The target is a UPF0033 domain-containing protein from Aeromonas: MERVDLRALRCPEPLIRVKLWLREAATGETRELLLSDPGSRRDIPRYLTRMGHHWETCEESADHLHLRVQVCHKELL

The starting binder is an antibody Fv with a heavy and a light chain: VH: EVQLVQSGAEVKKPGASVKVSCKASGYTFTNHYIHWVRQAPGQGLEWMGRIFADDGETNYAQKFQGRVTMTRDTSISTAYMELSRLRSDDTAVYYCARDNFEYWGQGTLVTVSS VL: QSVLTQPPSVSEAPRQRVTISCSGSSSKMGSYHIHWYQQLPGKAPKLLIYYNNNRPAGVSDRFSGSKSGTSASLAISGLQSEDEADYYCAASDRRRSIVVFGGGTKLTVL

Computed backbone of the complex, before any changes:
Amino acid sequence: MERVDLRALRCPEPLIRVKLWLREAATGETRELLLSDPGSRRDIPRYLTRMGHHWETCEESADHLHLRVQVCHKELL
Amino acid sequence: EVQLVQSGAEVKKPGASVKVSCKASGYTFTNHYIHWVRQAPGQGLEWMGRIFADDGETNYAQKFQGRVTMTRDTSISTAYMELSRLRSDDTAVYYCARDNFEYWGQGTLVTVSS
Amino acid sequence: QSVLTQPPSVSEAPRQRVTISCSGSSSKMGSYHIHWYQQLPGKAPKLLIYYNNNRPAGVSDRFSGSKSGTSASLAISGLQSEDEADYYCAASDRRRSIVVFGGGTKLTVL
């Protein structure tokens, strides 16, 4: 499972990187994300939920968030 | 650790309304959808709609449009489903569930009797 | 009304394998991802399979899912009496932001 460290980046860059990854990723593909930026920590989980991807928190503290993401693309009719 | 705990059983007359609550714990409530699904006695599962806990955006099944209202209170991590103009065929167990239905509430029996 | 069709019931002997089908129209089924739920008597449904063939943590590998064309299947191997339950398939329609459940299948372990 690939681990991507985005902790050095600030909003909106982590979300942009996640969107670019998800655009090219196949359903079932997994990745772990490390985030520190407060905006990114708020927005990325909500984006993943709205897009229908599976995700879970591996670890969370005051200064970082560690997510595991599984890509689950929803198909149009 | 994730739990969805629903309000207790209700008995209603036709024409009344019912409001069922679903209290979430063990996760960040505002990051997820809450769905409402019902099951009439001896019948299958029927999706009613969903709400996104962050902004309150809703999507309702066409069958319930105009009779169902889904809300939430983020201060107490609680989602609500209200069904109005009840009729006897609304008798069912009403469930809340999260996102991809990986966690379900225990169900709330609503009985509508004339 | 359900657009996903399941057999009303299936039965099989202990330790054997059973499959439960979930069929839709060719124009819709090919574009959906299918999820499967187990509902034990008197209990809330439980997620068994998400996105066609993924098992969540804690679900036995005796349960497997597959999808081909207009049909999806749940397979249960090594049948046990505790597997007696109702099983539902479901699909999400992203364009309409709605969810559809199949009619359910009652499994009996004889």

The site centres on a helical stretch of the target bearing Arg42, Pro45, Arg46, Thr49, Arg50 and Met51. Beside it lie Trp55 and Gln70 in strands, and Gly52, Cys72, His73 and Glu75 in loops. At the start, the heavy chain covers the helix and Trp55, while the light chain reaches Gly52 and the region from Gln70 onward.

Residues called heavy or light belong to the binder, and numbering runs sequentially along each chain. Every structure and outcome here is a computed prediction, untested by experiment. Each trial is compared with the working design, the best one so far.

Light Met29, in CDR-L1, has no lasting contact with the target. If light Met29Ile were adopted, would it be worth keeping? Not especially; predicted binding barely changes. Isoleucine makes no steady contact either, so the edit seems to trade one hydrophobic side chain for another outside the interface. The working design stays as it is.

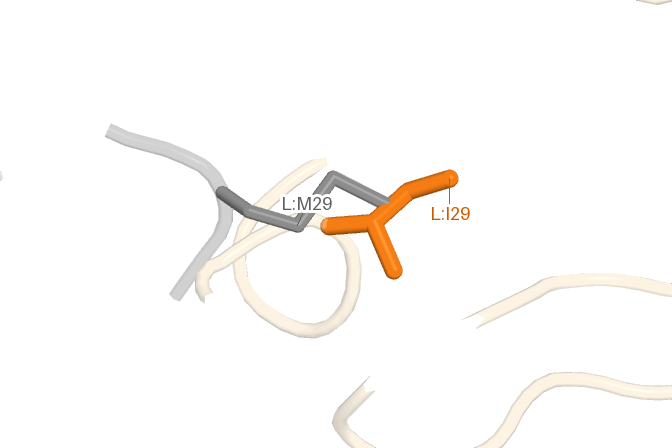
Light Met29Ile, with the old side chain in gray and the new in orange; target residues, blue in these close-ups, are too distant to be drawn here. Throughout, dashed lines are the polar contacts of just the one model drawn; the text follows the consensus of the predictions, so the two can differ.

Heavy Asp55, in CDR-H2, forms a salt bridge with target Arg50. Does heavy Asp55Tyr reduce affinity? Yes, predicted affinity falls sharply, and the variant has no reliable bound arrangement. Tyrosine removes a negative charge beside an arginine and puts a bulky ring in its place, and either could explain the loss. The aspartate stays.

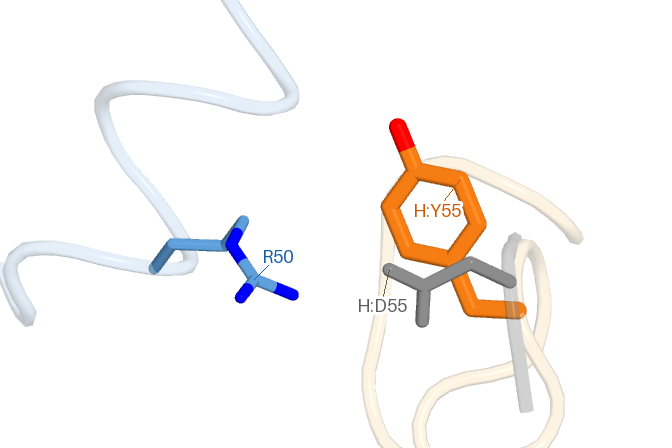
Heavy Asp55Tyr beside target Arg50.

Light Arg94, in CDR-L3, rests against target Lys74. How would light Arg94Ala change engagement with the target? It leaves modelled engagement about the same. Alanine still touches Lys74, although light Asn54 loses its hydrogen bond to target Gln70. Neither that bond nor the long, positive side chain appears essential. The edit is not carried forward.

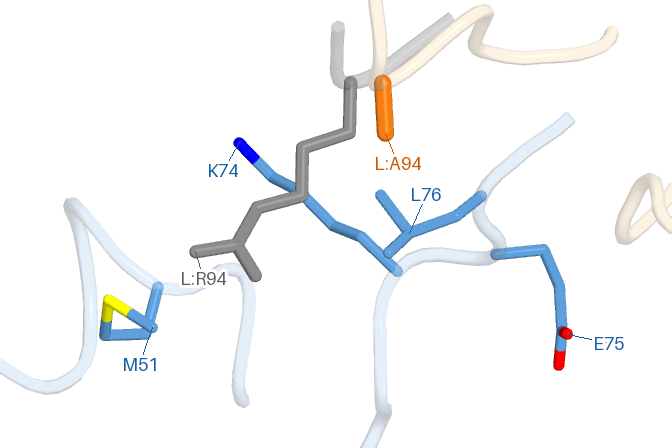
Light Arg94Ala with target Met51, Lys74, Glu75 and Leu76.

Heavy Phe52, in CDR-H2, lies across target Arg46, Thr49 and Arg50, while heavy Asn100, in CDR-H3, has no steady contact. Does heavy Phe52Leu + heavy Asn100Gln reduce binding? Yes, predicted binding drops steeply, with no convincing complex left to inspect. A flat aromatic ring can pack against arginines in a way leucine cannot, which makes Phe52Leu a suspect, but the two effects cannot be separated. Both edits are dropped.

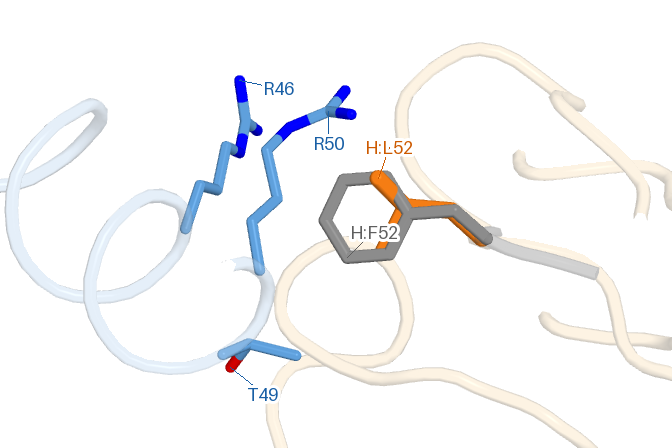
Heavy Phe52Leu with target Arg46, Thr49 and Arg50.

Light Tyr32, in CDR-L1, only grazes target Glu75. Would light Tyr32Ile be worth keeping for binding purposes? Not especially; computed binding hardly moves. Isoleucine grazes the same residue, light Arg94 picks up contact with target Leu76, and the bond from light Asn54 to target Gln70 disappears. This position seems too peripheral for its ring to matter much, and the working design is unchanged.

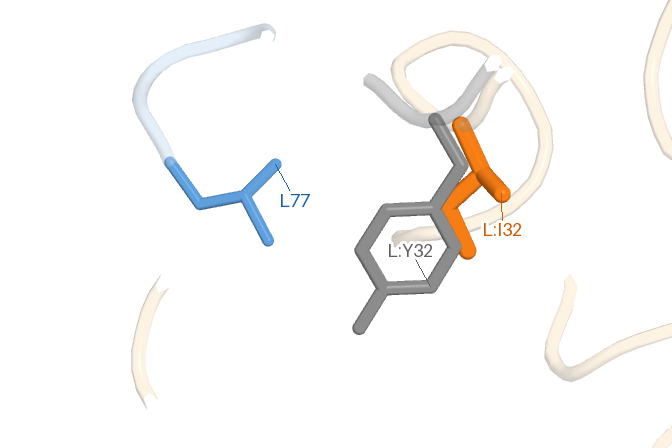
Light Tyr32Ile near target Leu77.

Heavy Asn31, in CDR-H1, hydrogen-bonds to target Arg46, makes a backbone hydrogen bond to Thr49 and leans on Trp55. Light Ser31, in CDR-L1, touches target Glu75. Does heavy Asn31Glu + light Ser31Arg reduce affinity? Yes, the predicted loss is large, and the binder cannot be placed with confidence. Each new charge looks complementary to its neighbour on the target, but both side chains are longer and may not fit where the short ones do. Neither is kept.

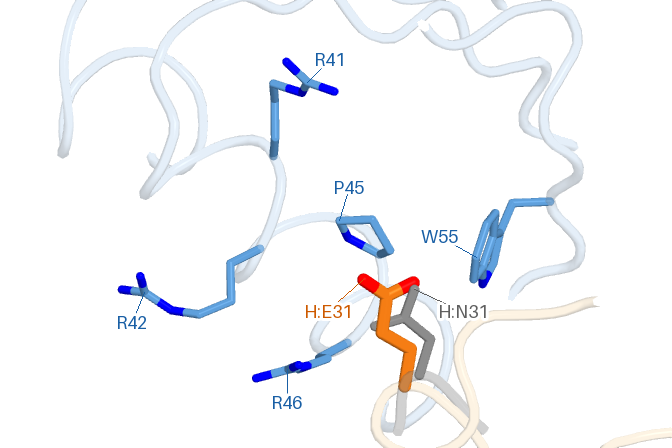
Heavy Asn31Glu, laid onto the earlier design's pose, with target Arg41, Arg42, Pro45, Arg46 and Trp55.

Heavy His32, in CDR-H1, packs against target Trp55, and light Asp93, in CDR-L3, has no regular partner on the target. How would heavy His32Ser + light Asp93Leu change engagement? It greatly weakens modelled engagement, leaving no trustworthy pose. Serine is probably too small to replace a ring against tryptophan, though losing the aspartate could also disturb the light loop. The pair is set aside.

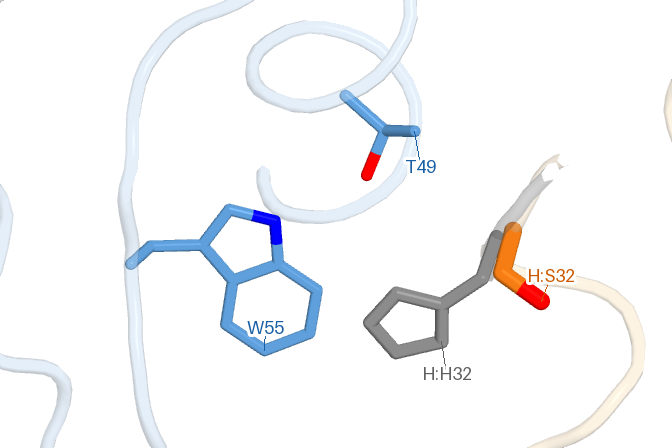
Heavy His32Ser, laid onto the earlier design's pose, with target Thr49 and Trp55.

Heavy Phe52 covers target Arg46, Thr49 and Arg50; light Asn54, in CDR-L2, hydrogen-bonds to target Gln70; and light Asp93 makes no steady contact. Does heavy Phe52Leu + light Asn54Ile + light Asp93Asn reduce binding? Yes, predicted binding is far poorer, and the placement is uncertain. The Gln70 bond has vanished before at little cost, so suspicion falls more on Phe52Leu or the loss of Asp93, each now seen in a second poor variant. All three edits are discarded.

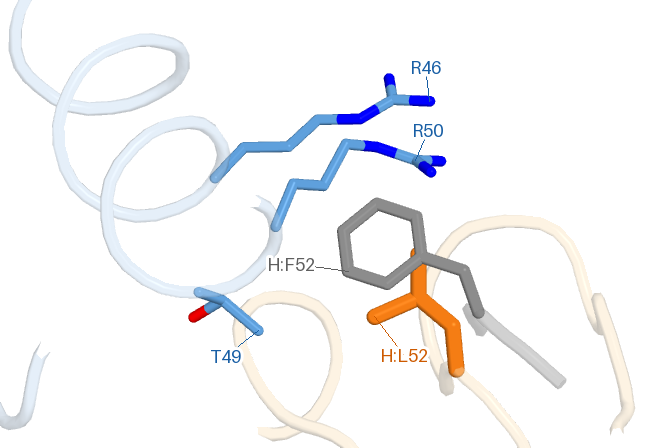
Heavy Phe52Leu among target Arg46, Thr49 and Arg50.

Heavy Tyr33, in CDR-H1, sits against target Thr49. If heavy Tyr33Leu were adopted, would it be worth keeping? Yes, predicted binding improves. Leucine keeps the Thr49 contact while its neighbours rearrange. Heavy Thr30 gains a backbone hydrogen bond to target Arg46, heavy Asp54 switches its salt bridge from target Arg46 to Arg50, and heavy Phe52 now packs only on Arg50. The smaller side chain may let the loops settle differently on the helix, though these trades do not clearly explain the gain. Heavy Leu33 enters the working design.

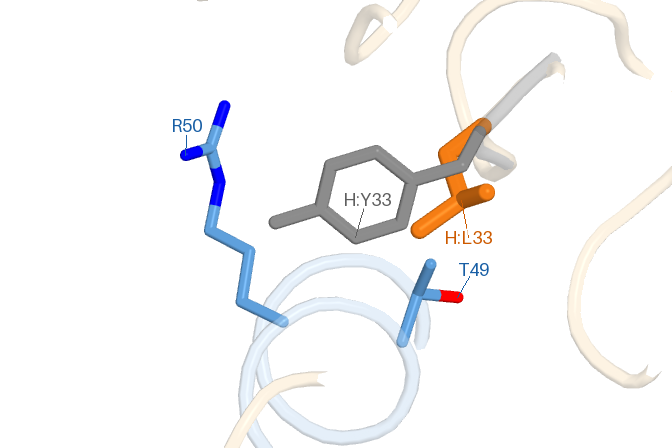
Heavy Tyr33Leu with target Thr49 and Arg50.

Heavy His32 contacts target Trp55, and heavy Phe52 contacts target Arg50. Does heavy His32Tyr + heavy Phe52Trp reduce affinity? Yes, computed affinity decreases greatly, and no dependable complex emerges. Both positions remain aromatic but grow larger, suggesting that at least one has little room to spare. The working design keeps its histidine and phenylalanine.

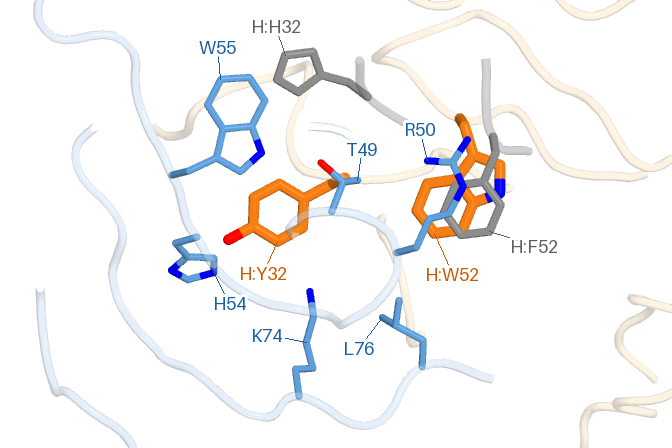
Heavy His32Tyr + heavy Phe52Trp with target Thr49, Arg50, His54, Trp55, Lys74 and Leu76.

Heavy Phe52 rests on target Arg50, while heavy Asp99, in CDR-H3, just brushes target Thr49. How would heavy Phe52Leu + heavy Asp99Leu change engagement? It weakens predicted engagement severely, again without a credible pose. Every variant that replaces Phe52 has fared this way, which suggests the ring matters, but each also carries another edit. Here the lost aspartate might have been supporting CDR-H3. Neither edit goes forward.

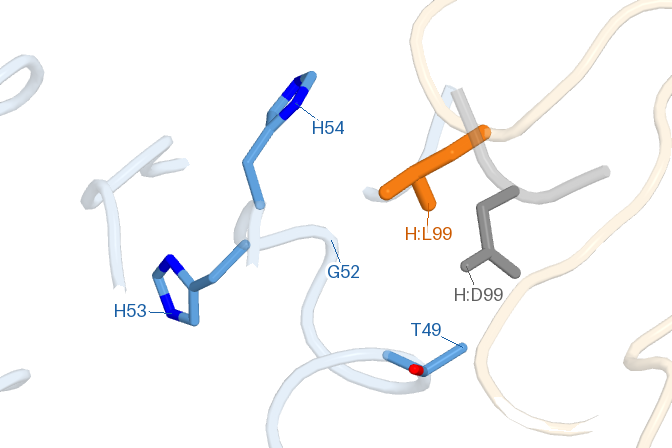
Heavy Asp99Leu with target Thr49, Gly52, His53 and His54.

Heavy Leu33 touches target Thr49, whereas light Arg96 and Ile98, both in CDR-L3, have no lasting target contacts. Does heavy Leu33Tyr + light Arg96Gly + light Ile98Tyr reduce binding? No, it increases predicted binding. The pose shifts, and the restored tyrosine still touches Thr49. Heavy Phe52 regains target Arg46 and Thr49, and heavy Asp54 bridges to Arg46 again in place of Arg50. Heavy Thr30 loses its backbone bond to target Arg46, and heavy Asn31 leaves target Pro45.

Neither new light residue makes steady contact. Yet they are now the only differences from the start, so as a pair they appear to help, perhaps by reshaping CDR-L3 or by removing positive charge near an arginine-rich site. This variant becomes the working design.

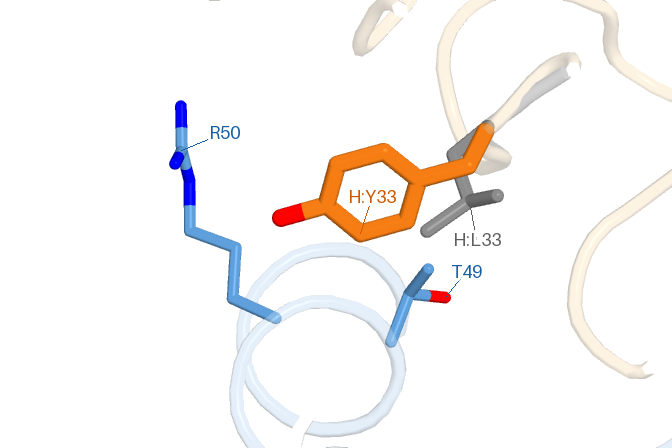
Heavy Leu33Tyr with target Thr49 and Arg50.

Heavy Tyr33 meets target Thr49. Light Arg94 now packs against target His73 and makes a backbone hydrogen bond to it, and its CDR-L3 neighbour, light Arg95, lies on target Met51. Would heavy Tyr33Lys + light Arg94Lys + light Arg95Tyr be worth adopting? No, predicted binding declines steeply. Heavy Lys33 keeps the Thr49 contact, but light Lys94 leaves His73 for target Lys74 and Leu77, and light Tyr95 only skims target Arg50 and Lys74.

The heavy chain rearranges much as it did with Leu33, so that shift alone is an unlikely cause. A positive charge near target Arg50, or the lost hold on His73 and Met51, may be responsible. The edits are rejected.

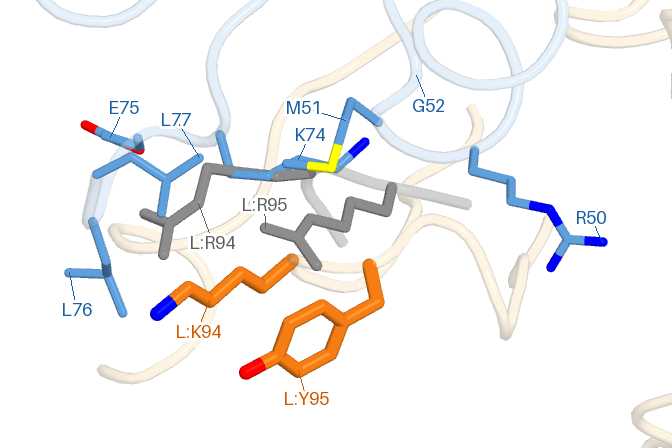
Light Arg94Lys + light Arg95Tyr with target Arg50, Met51, Gly52, Lys74, Glu75, Leu76 and Leu77.

Light Tyr50, a framework residue, hydrogen-bonds to target Gln70, and light Arg94 holds target His73 through packing and a backbone hydrogen bond. Does light Tyr50Ser + light Arg94Ser reduce affinity? No, predicted affinity increases. Light Ser50 has no steady contact, while light Ser94 preserves the His73 interactions and also touches target Glu75. A small residue may let the loop nestle closer, since a backbone bond needs no long side chain. Alanine at 94 made little difference in the starting design, however, and the gain cannot be assigned to either serine alone. Both join the working design.

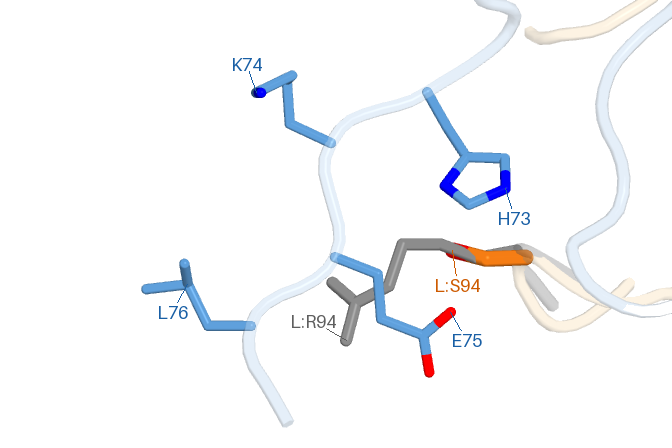
Light Arg94Ser with target His73, Lys74, Glu75 and Leu76.

Heavy Asn31 engages target Arg46, Thr49 and Trp55, and heavy Glu57, in CDR-H2, forms a salt bridge with target Arg50. How would heavy Asn31Asp + heavy Glu57Met change engagement? It weakens modelled engagement. Heavy Asp31 keeps the Thr49 and Trp55 contacts, forms a salt bridge with Arg46 and touches target Pro45, but heavy Met57 has no steady partner. The lost bridge to Arg50 is a plausible cause, although bringing a charge into the interface at 31 may carry its own cost. Neither edit is retained.

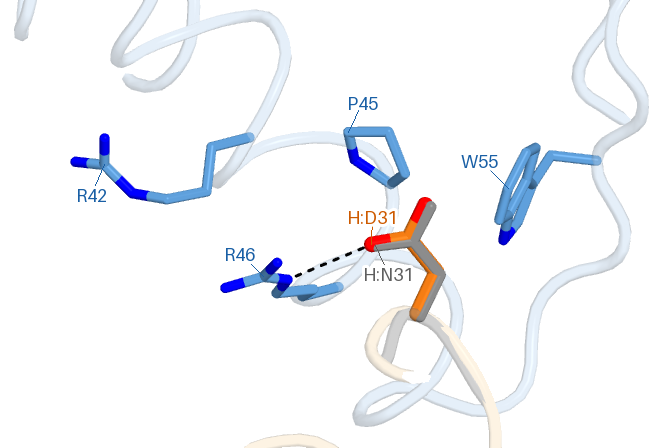
Heavy Asn31Asp with target Arg42, Pro45, Arg46 and Trp55.

Heavy Tyr33 now packs against target Thr49 and Arg50. Light Arg95 touches target Met51 and Glu75, forming a salt bridge with the latter. Does heavy Tyr33Phe + light Arg95Tyr reduce binding? Yes, it reduces predicted binding. Heavy Phe33 keeps the same contacts, while light Tyr95 lies on target Met51 and His73 and loses Glu75. The missing salt bridge is the most visible explanation, but removal of the hydroxyl at heavy 33 may contribute. The working design stands.

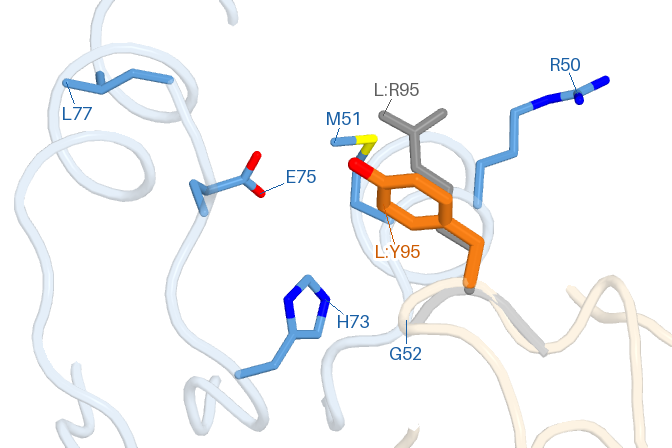
Light Arg95Tyr with target Arg50, Met51, Gly52, His73, Glu75 and Leu77.

Light Gly30, in CDR-L1, has no steady contact, and light Ser94 touches target His73 and Glu75, with a backbone hydrogen bond to His73. If light Gly30Glu + light Ser94Asn were adopted, would it be worth keeping? Not especially; predicted binding is about level. Light Glu30 finds no lasting partner, and light Asn94 reproduces the serine's contacts, as might be expected when the hydrogen bond runs through the backbone. The edits are not carried forward.

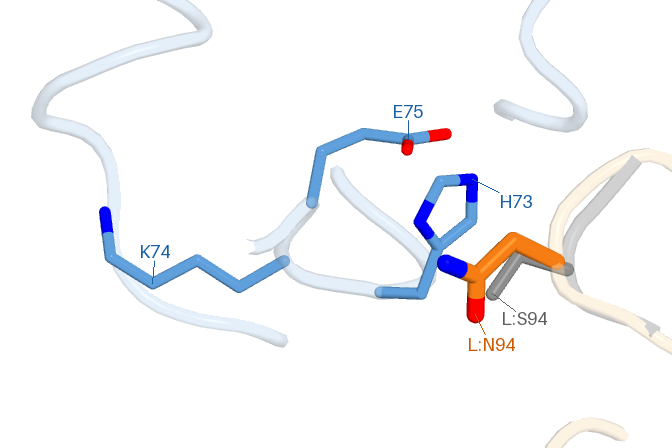
Light Ser94Asn with target His73, Lys74 and Glu75.

The best design overall carries light Tyr50Ser + light Arg94Ser + light Arg96Gly + light Ile98Tyr, with the heavy chain back at its starting sequence. It is predicted to bind far better than the start, and its interface is modelled with confidence.

Its sequence is: VH: EVQLVQSGAEVKKPGASVKVSCKASGYTFTNHYIHWVRQAPGQGLEWMGRIFADDGETNYAQKFQGRVTMTRDTSISTAYMELSRLRSDDTAVYYCARDNFEYWGQGTLVTVSS VL: QSVLTQPPSVSEAPRQRVTISCSGSSSKMGSYHIHWYQQLPGKAPKLLISYNNNRPAGVSDRFSGSKSGTSASLAISGLQSEDEADYYCAASDSRGSYVVFGGGTKLTVL

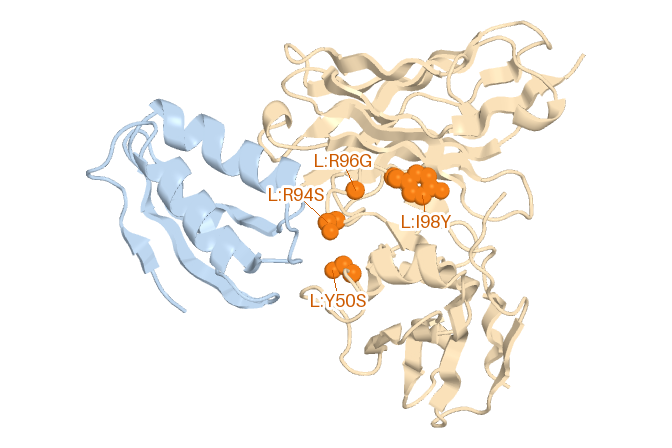
The whole final complex, with the target in pale blue, the binder in pale orange and side chains that differ from the start as orange spheres.

For this target, the predictions favor meeting the helix arginines with acidic side chains: heavy Asp54 for target Arg46, and heavy Asp55 and Glu57 for target Arg50. Of these, only Asp55 is tested alone. They also favor phenylalanine at heavy 52 across the helix, histidine at heavy 32 against target Trp55, and short polar residues, heavy Thr30 and Asn31, bonding to Arg46. Heavy 33 packs on target Thr49 as either tyrosine or leucine; leucine is preferred with the starting light chain and is untested with the final one.

On the light chain, Tyr51 is never varied, and in the final model it hydrogen-bonds to the backbone of target Gly52 and packs against Cys72 and His73. The predictions favor a small polar residue at light 94 that keeps the backbone bond to His73, and arginine at light 95 to span target Met51 and Glu75. Light Gly96 and Tyr98 seem to help indirectly as a pair, and hydrogen bonds to target Gln70 appear dispensable.

The changes to avoid, on these predictions, are removing the acids around target Arg50, shrinking or enlarging the rings at heavy 32 and 52, placing lysine at heavy 33, giving up light Arg95, and introducing long charged side chains at heavy 31 and light 31. Most of these warnings come from combined edits, so they mark risky changes without establishing the cost of each.